Researcher: The target is a DUF6318 domain-containing protein from Rothia: MTSSSSKPVALSRRAVLGAGGVGLAAVLSACARTVHPPVDTAASESASASASASPTLPSANKSYKGKVTFDNFEKNGEYVPATAEKKAQNVPKPIMPEKVQELSIDGIYALIGYWISSFNYLALTGDIEPMKKTDLSTDYTKELEPMIKLYETGRGWIYDTSEPMSVYLLTDTPTQIEGDRILYYWRARSLVDQNAKRHLTEGDNRDKALTGAEDSQGQAMRIVVEYKEGAWFMSTQKDKDGDKSTESASPSAS

The starting binder is a 64-residue minibinder: RRRRFRLRRYGQLLYFLYYFLRFFFSDSDDPELREAGEKFEELLKELQEEFEEEEEEEEEEEEE

A model of the two together, with the target as the first chain:
């Protein structure tokens, strides 16, 4: 498999769409007219139908590689960082940006930034409401309940950090996952703030660093997102072909 | 052909989450919290092996 260069854009997809879509128009005329060069001068009849169903994102003219940033927060007072003595107060709350509604790489990036920020908000406050807006599955949110309970009962919190986790994208742009849904993934590496600690109000070992030097390299991960209902969402979805399909589902994809 | 496709299904988001969560619960005197931490540690190990295998395959494709 040679993926040595930027693919010259969904060329094969247009060819497929051309054959399929033009079939409907063939009722009116020779299909060649609507598939062929008339596309360049296609002010004829589909001017209004151009928009929203394309599964292909516009090409980016920039790289998104590197640390994910996010700057859309609600502030409800002066932020007071957590200490071993007291959990954080007035932690800035992330707000889902409108750009998440755009069918574009910028939309994906904005969703990822929101998700990271909502995770950090949860880690600093125990409040999962922002993260729920990313549409994570019930199985995913169930795993967070032990941490949420610690906050609800006042038994523990994270301190000495304002950004418990940071995420670095490892490729210039995300990769489309083939299928009937609009899915993309992005290779990433996550890091936990080396200064971060957790506090427990009872027991021994009440205060402990979250990481050691051996964790300074972080961990590789992949972030999967789906465009649906007019916006990007996080996805833990099983690949519909994955459980039993190993071979026949792949041939056409390559 | 092996488990690469299944790793994508388990993993991409949960791996990030489990990596972080195990830190919260380690060395707790509370048995339930300790048990939670041990579960996350085990899940993380399983996912890490699969992610590393998948990442190596992608690097080979991009070297060309």
């Amino acid at each position: 498999m040679t993926s040595s260069s930027s693919k010259p854009v969904a060329l094969s997809r247009r060819a497929v769409l051309g054959a399929g879509g033009v079939g409907l128009a063939a009722v009116l005329s020779a299909c060649a007219r609507t598939v062929h060069p008339p596309v360049d001068t296609a002010a004829s009849e589909s001017a209004s139908a151009s928009a929203s169903a394309s599964p292909t994102l516009p090409s980016a003219n920039k790289s998104y590689k590197g640390k994910v940033t996010f700057d859309n927060f609600e502030k409800n007072g002066e932020y007071v960082p957590a200490t071993a003595e007291k959990k954080a107060q007035n932690v800035p709350k992330p707000i889902m940006p409108e750009k998440v509604q755009e069918l574009s790489i910028d939309g994906i990036y904005a969703l990822i930034g929101y998700w990271i920020s909502s995770f950090n908000y949860l880690a600093l406050t125990g409040d999962i409401e922002p993260m729920k807006k990313t549409d994570l599955s019930t199985d995913y949110t169930k795993e967070l309940e032990p941490m949420i309970k610690l906050y609800e009962t006042g038994r523990g919190w994270i301190y000495d950090t304002s950004e418990p986790m940071s995420v670095y994208l490892l490729t210039d742009t995300p990769t489309q996952i083939e299928g009937d849904r609009i899915l993309y993934y992005w290779r990433a590496r996550s890091l936990v703030d080396q200064n971060a600690k957790r506090h427990l109000t009872e027991g021994d070992n009440r205060d402990k660093a979250l990481t050691g030097a051996e964790d300074s390299q972080g961990q590789a991960m992949r972030i999967v997102v789906e465009y649906k209902e007019g916006a990007w969402f996080m996805s833990t979805q099983k690949d519909k072909d994955g459980d039993k399909s190993t071979e026949s589902a792949s041939p056409s994809a390559s | 052909r092996r488990r690469r496709f299944r790793l994508r299904r388990y993993g991409q988001l949960l791996y990030f989450l489990y990596y972080f969560l195990r830190f919260f619960f380690s060395d707790s005197d509370d048995p339930e919290l300790r048990e939670a931490g041990e579960k996350f540690e085990e899940l993380l190990k399983e996912l890490q092996e699969e992610f590393e295998e998948e990442e190596e395959e992608e690097e080979e494709e991009e070297e060309e």

Where does it sit?

Modeller: Its first helix lies along a hydrophobic stretch of the target that includes W115, F119, Y140, M147, L150, I158 and V192, bordered by charged residues such as E143, K208 and R222. A loop and second helix add peripheral contacts. All structures and outcomes here are computed, not measured.

Researcher: Call the best design so far the template. What is the predicted verdict on F40->Y, in the second helix: tighter, looser or the same?

Modeller: Much tighter, so it becomes the template. F40 only grazes the target's E143, whereas tyrosine hydrogen-bonds to that residue's backbone. The added hydroxyl plausibly anchors the second helix, though the pose also shifts, bringing binder R9 against target Y185 and R222.

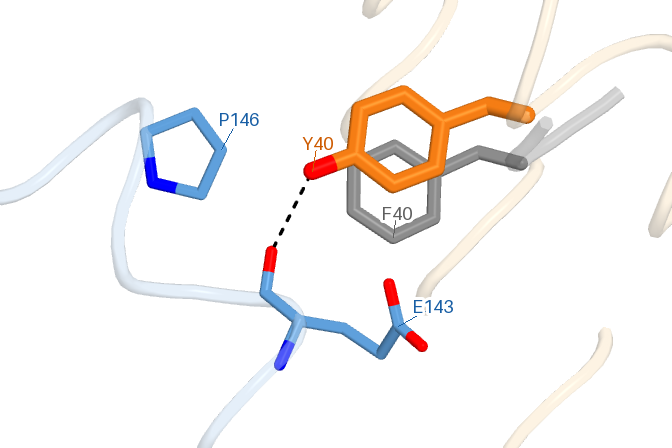
F40->Y near target E143 and P146, with the old side chain gray, the new one orange and target residues blue. Throughout, dashed lines are the polar contacts of just the one model drawn; only those that persist from model to model count as bonds in the text.

Researcher: Do R1->T and D27->Y, both in loops, give the target a stronger predicted partner?

Modeller: No, a far weaker one. Residue 1 loses its hydrogen bond to target S250. Tyrosine at 27 rests against target K208 but cannot form aspartate's salt bridge, and its backbone bond moves from N205 to R198. Either mutation could be responsible.

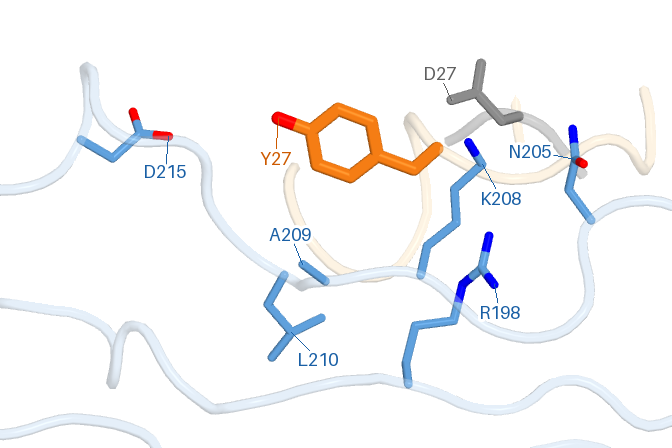
D27->Y near target R198, N205 and K208.

Researcher: Suppose I say L13->I, in the first helix, impairs recognition. True?

Modeller: True, by the prediction. Both side chains touch target W115, but isoleucine trades Y140 and M221 for I223 and M234, and binder R9 loses contacts. Branching nearer the backbone probably suits this pocket less well.

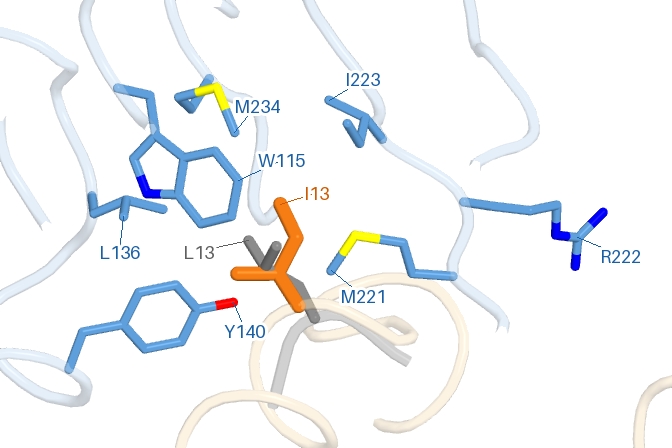
L13->I among target W115, Y140, M221, I223 and M234.

Researcher: Could F23->S in the first helix and K39->R in the second cost the binder some grip?

Modeller: No, the modelled grip tightens, and both enter the template. F23 lies against target L210 and T211. Serine keeps the L210 contact and adds hydrogen bonds to L210's backbone and, through its own backbone, to K208. Arginine preserves lysine's salt bridge with target E143. The new bonds may help, but neither mutation appears alone.

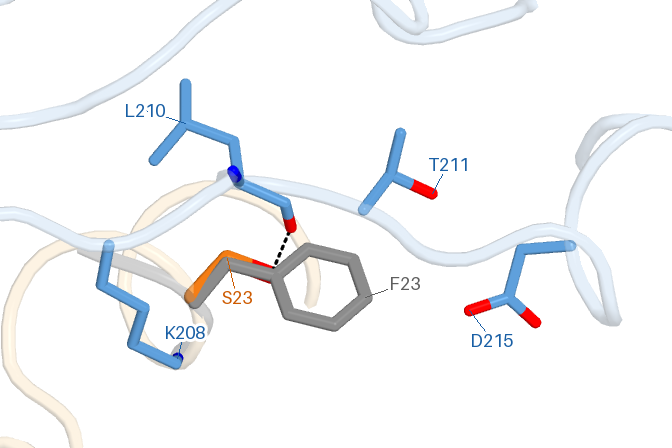
F23->S beside target K208, L210 and T211.

Researcher: Does L17->F in the first helix, with D27->N, strengthen binding?

Modeller: No, predicted binding weakens. Phenylalanine keeps target Y140 and L144 but exchanges E143 for F119. Asparagine removes the charge at 27 and loses the backbone bond to target N205. Their effects cannot be separated here.

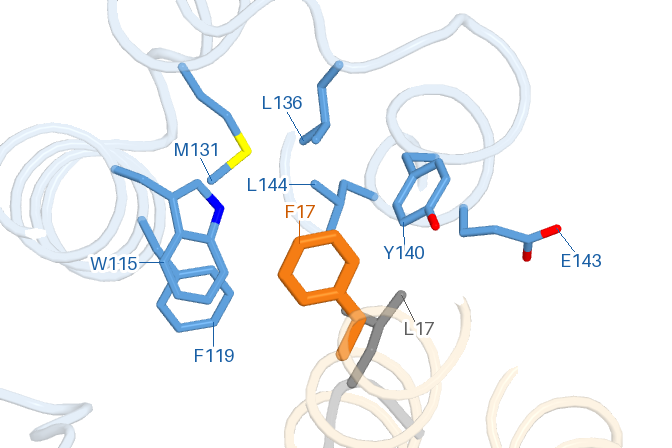
L17->F among target F119, Y140, E143 and L144.

Researcher: Do F25->L, ending the first helix, and E32->P, in the second, leave affinity intact?

Modeller: No, computed affinity drops. F25 covers target P146, M147 and L150, while the smaller leucine only skims that area. Residue 32 makes no lasting contact either way. Lost packing is a likely cause, although proline could also disturb its helix.

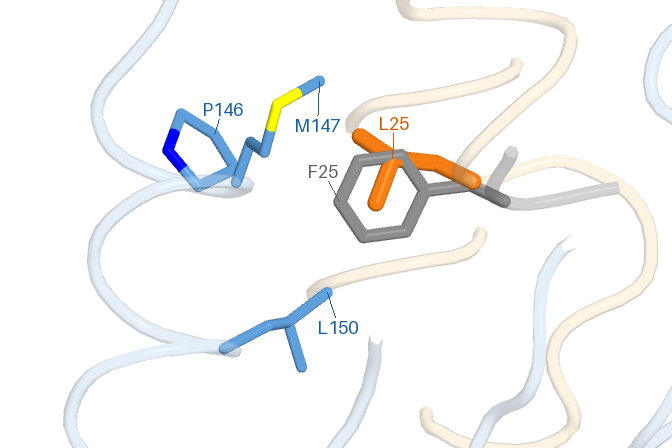
F25->L beside target P146, M147 and L150.

Researcher: Your verdict on Y10->N with L17->F, both in the first helix?

Modeller: Predicted binding is about the same, so the template stays. Residue 10 leaves target T236 and Q237 and hydrogen-bonds to the backbones of V224 and S235. F17 reaches target W115, F119 and M131. Phenylalanine can apparently be accommodated there, though the mutations might offset each other.

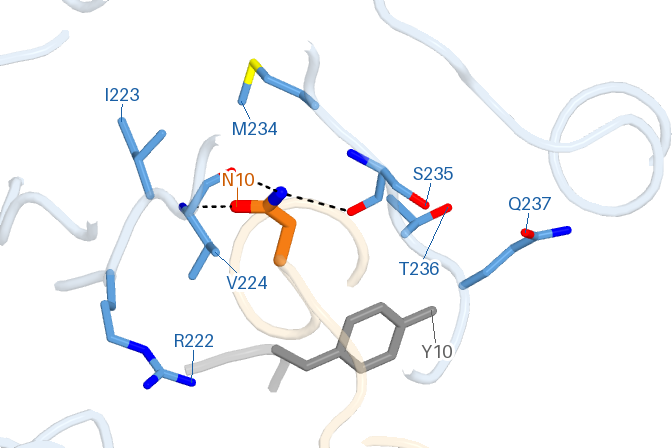
Y10->N near target V224, S235, T236 and Q237.

Researcher: Does F24->L, late in the first helix, make a stronger partner?

Modeller: No, an equivalent one in the model. Leucine gives up target G156, W157 and L200 and gains L210, but retains M147, L150, I158 and the backbone bond to R198. An aromatic ring seems dispensable here.

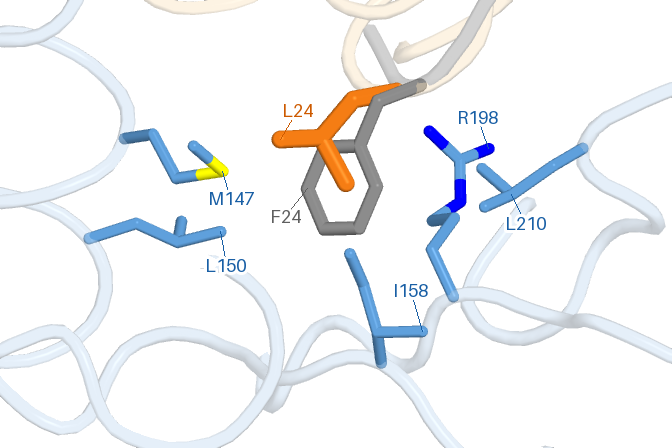
F24->L among target M147, L150, I158, R198 and L210, with the old binder laid onto the new pose.

Researcher: S23->K would impair recognition. True?

Modeller: True, it is predicted to suffer. Lysine forms salt bridges with target E214 and D215 but loses the hydrogen bonds to K208 and L210, while binder Y10 and Y15 lose contacts. Exposed salt bridges may be too weak to make up for that rearrangement.

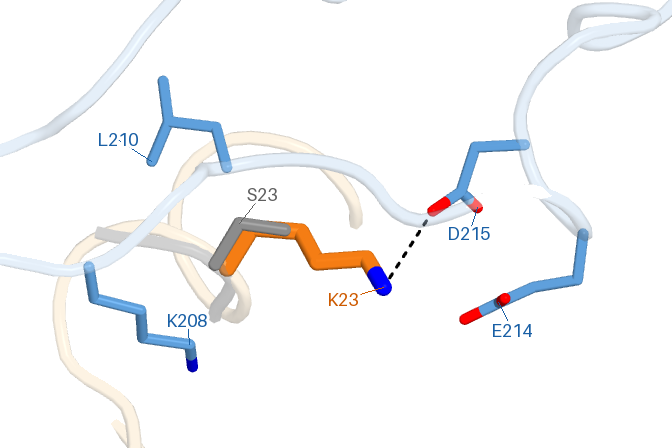
S23->K near target K208, L210, E214 and D215.

Researcher: Could S23->L loosen the grip?

Modeller: No, the expected grip is much as before. Leucine lacks serine's hydroxyl, but it keeps the backbone bond to target K208 and nestles against V192 and L210. Hydrophobic packing perhaps replaces the missing bond.

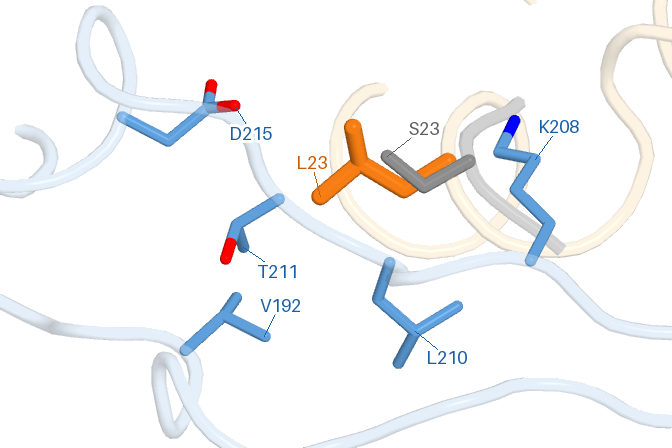
S23->L near target V192, K208 and L210.

Researcher: Do F24->Y and F25->M strengthen binding?

Modeller: No, modelled binding is far weaker. Tyrosine retains only target L150 and L200, losing the R198 backbone bond, and methionine finds no stable contact. A hydroxyl may fit poorly in the largely nonpolar pocket around 24, but the loss at 25 could matter as much.

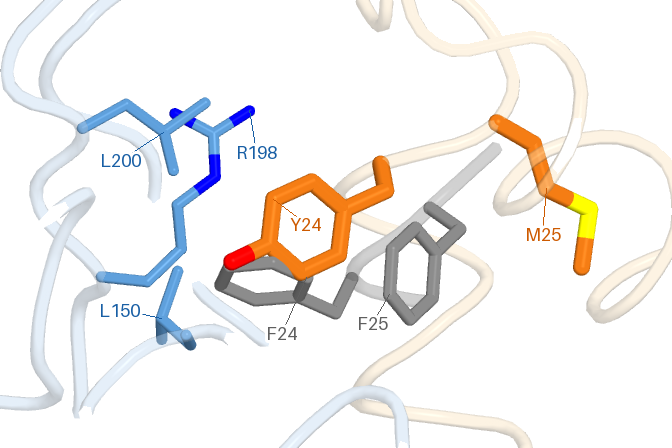
F24->Y and F25->M near target L150, R198 and L200, with the old binder laid onto the new pose.

Researcher: Do R6->P, in the opening loop, and R9->F, in the first helix, leave affinity intact?

Modeller: Predicted affinity actually increases, and both join the template. R9 touches target V224 but sits near the equally positive R222. Phenylalanine lies against Y185, R222 and V224, while residue 6 stays unengaged. Replacing repulsion with packing is a plausible reason, though binder R8 now approaches R222 and proline may contribute.

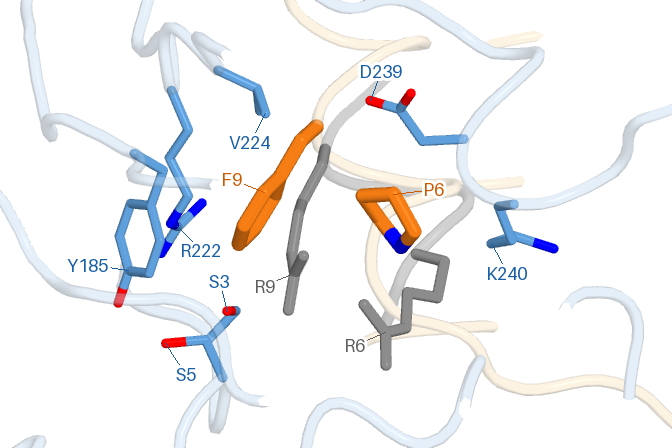
R9->F and R6->P with target residues including Y185, R222 and V224.

Researcher: Y19->E with L21->I, both in the first helix: tighter, looser or the same?

Modeller: Looser, as computed. Y19 touches target V192 and hydrogen-bonds to T211 and D215. Glutamate holds none of these, perhaps repelled by D215. Isoleucine keeps target L144 and M147 but loses E143, so either mutation may contribute.

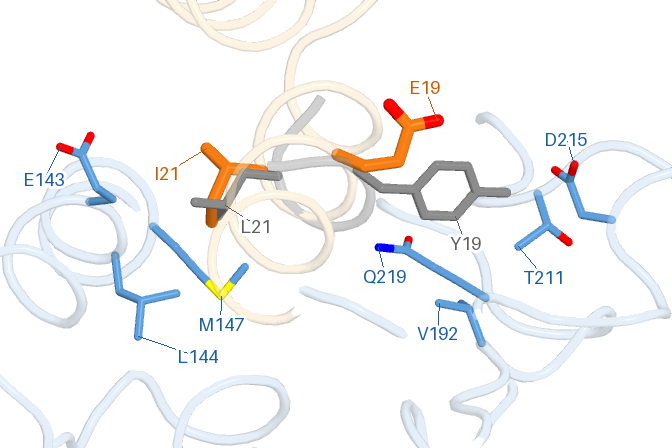
Y19->E and L21->I near target E143, L144, M147, V192, T211 and D215.

Researcher: Do R8->K in the first helix and S26->A in the following loop make a stronger partner?

Modeller: No, a comparable one is predicted. Lysine no longer sits near target R222. Alanine loses the hydrogen bond to target K208 but still touches it and keeps the backbone bond to R198. The serine hydroxyl looks expendable, unless reduced repulsion masks its loss.

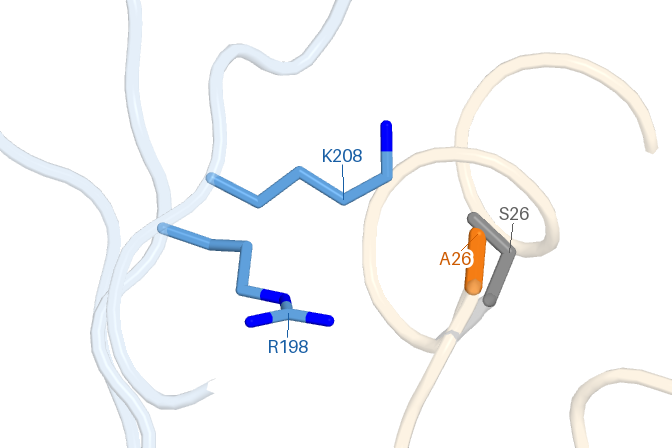
S26->A beside target R198 and K208.

Researcher: Y18->F, in the first helix, would impair recognition. True?

Modeller: True in the model. Both rings rest on target E143, so the direct contacts don't explain it. The pose shifts, separating binder F16 from target Q219 and binder L17 from E143.

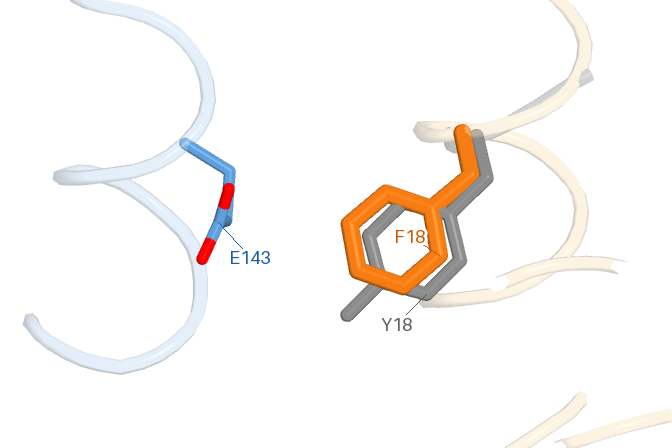
Y18->F beside target E143.

Researcher: Could R8->K with F24->L cost some grip?

Modeller: No, the computed grip holds about steady. Lysine only brushes target R222. Leucine again keeps target M147, L150, I158 and the R198 backbone bond, suggesting these matter more than W157 or L200.

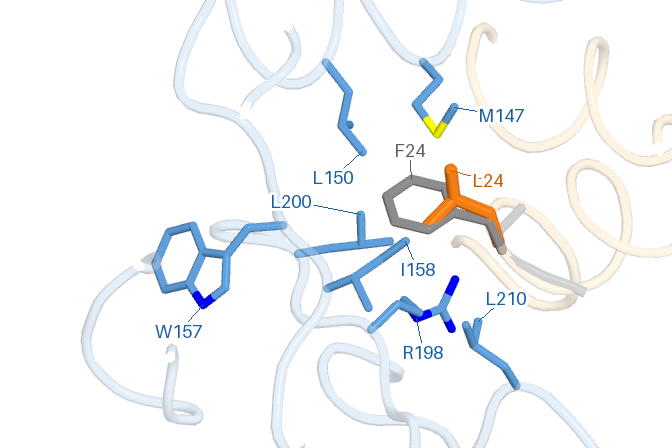
F24->L among target M147, L150, W157, I158, R198, L200 and L210.

Researcher: Do R2->K and E61->D, near the binder's two ends, strengthen binding?

Modeller: No, predicted binding stays about the same. Both mutations conserve charge, and neither position engages the target consistently, before or after.

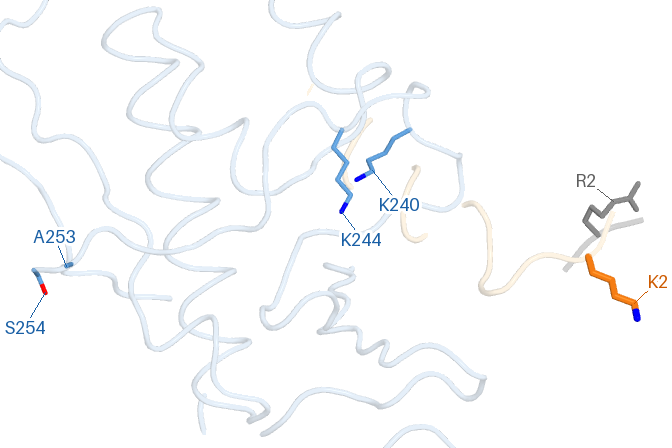
R2->K with target K240, K244, A253 and S254.

Researcher: Which design comes out best overall?

Modeller: The template carrying R6->P, R9->F, F23->S, K39->R and F40->Y. Its interface is confidently modelled, and it is predicted to bind far better than the start: RRRRFPLRFYGQLLYFLYYFLRSFFSDSDDPELREAGERYEELLKELQEEFEEEEEEEEEEEEE

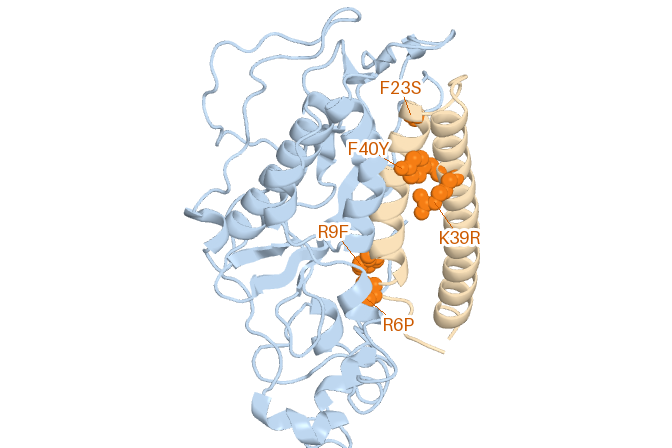
The final complex, with the target pale blue, the binder pale orange and side chains that differ from the start as orange spheres.

Researcher: So what does this target want from a binder?

Modeller: The predictions favor a hydrophobic face on the first helix. Binder L13, F16, L17 and F20 cover the target around W115, F119, Y140 and V192, though 16 and 20 are never varied. Toward target M147 and L150, they favor phenylalanine or leucine at 24 and phenylalanine at 25. They also favor tyrosine at 18, 19 and 40, serine or leucine at 23 and, on evidence from paired mutations, aspartate at 27 and phenylalanine at 9 against target R222.

They disfavor isoleucine at 13, phenylalanine at 18 and lysine at 23. Glutamate at 19, tyrosine at 24 and replacements at 25 or 27 also look risky, though each comes only alongside another mutation.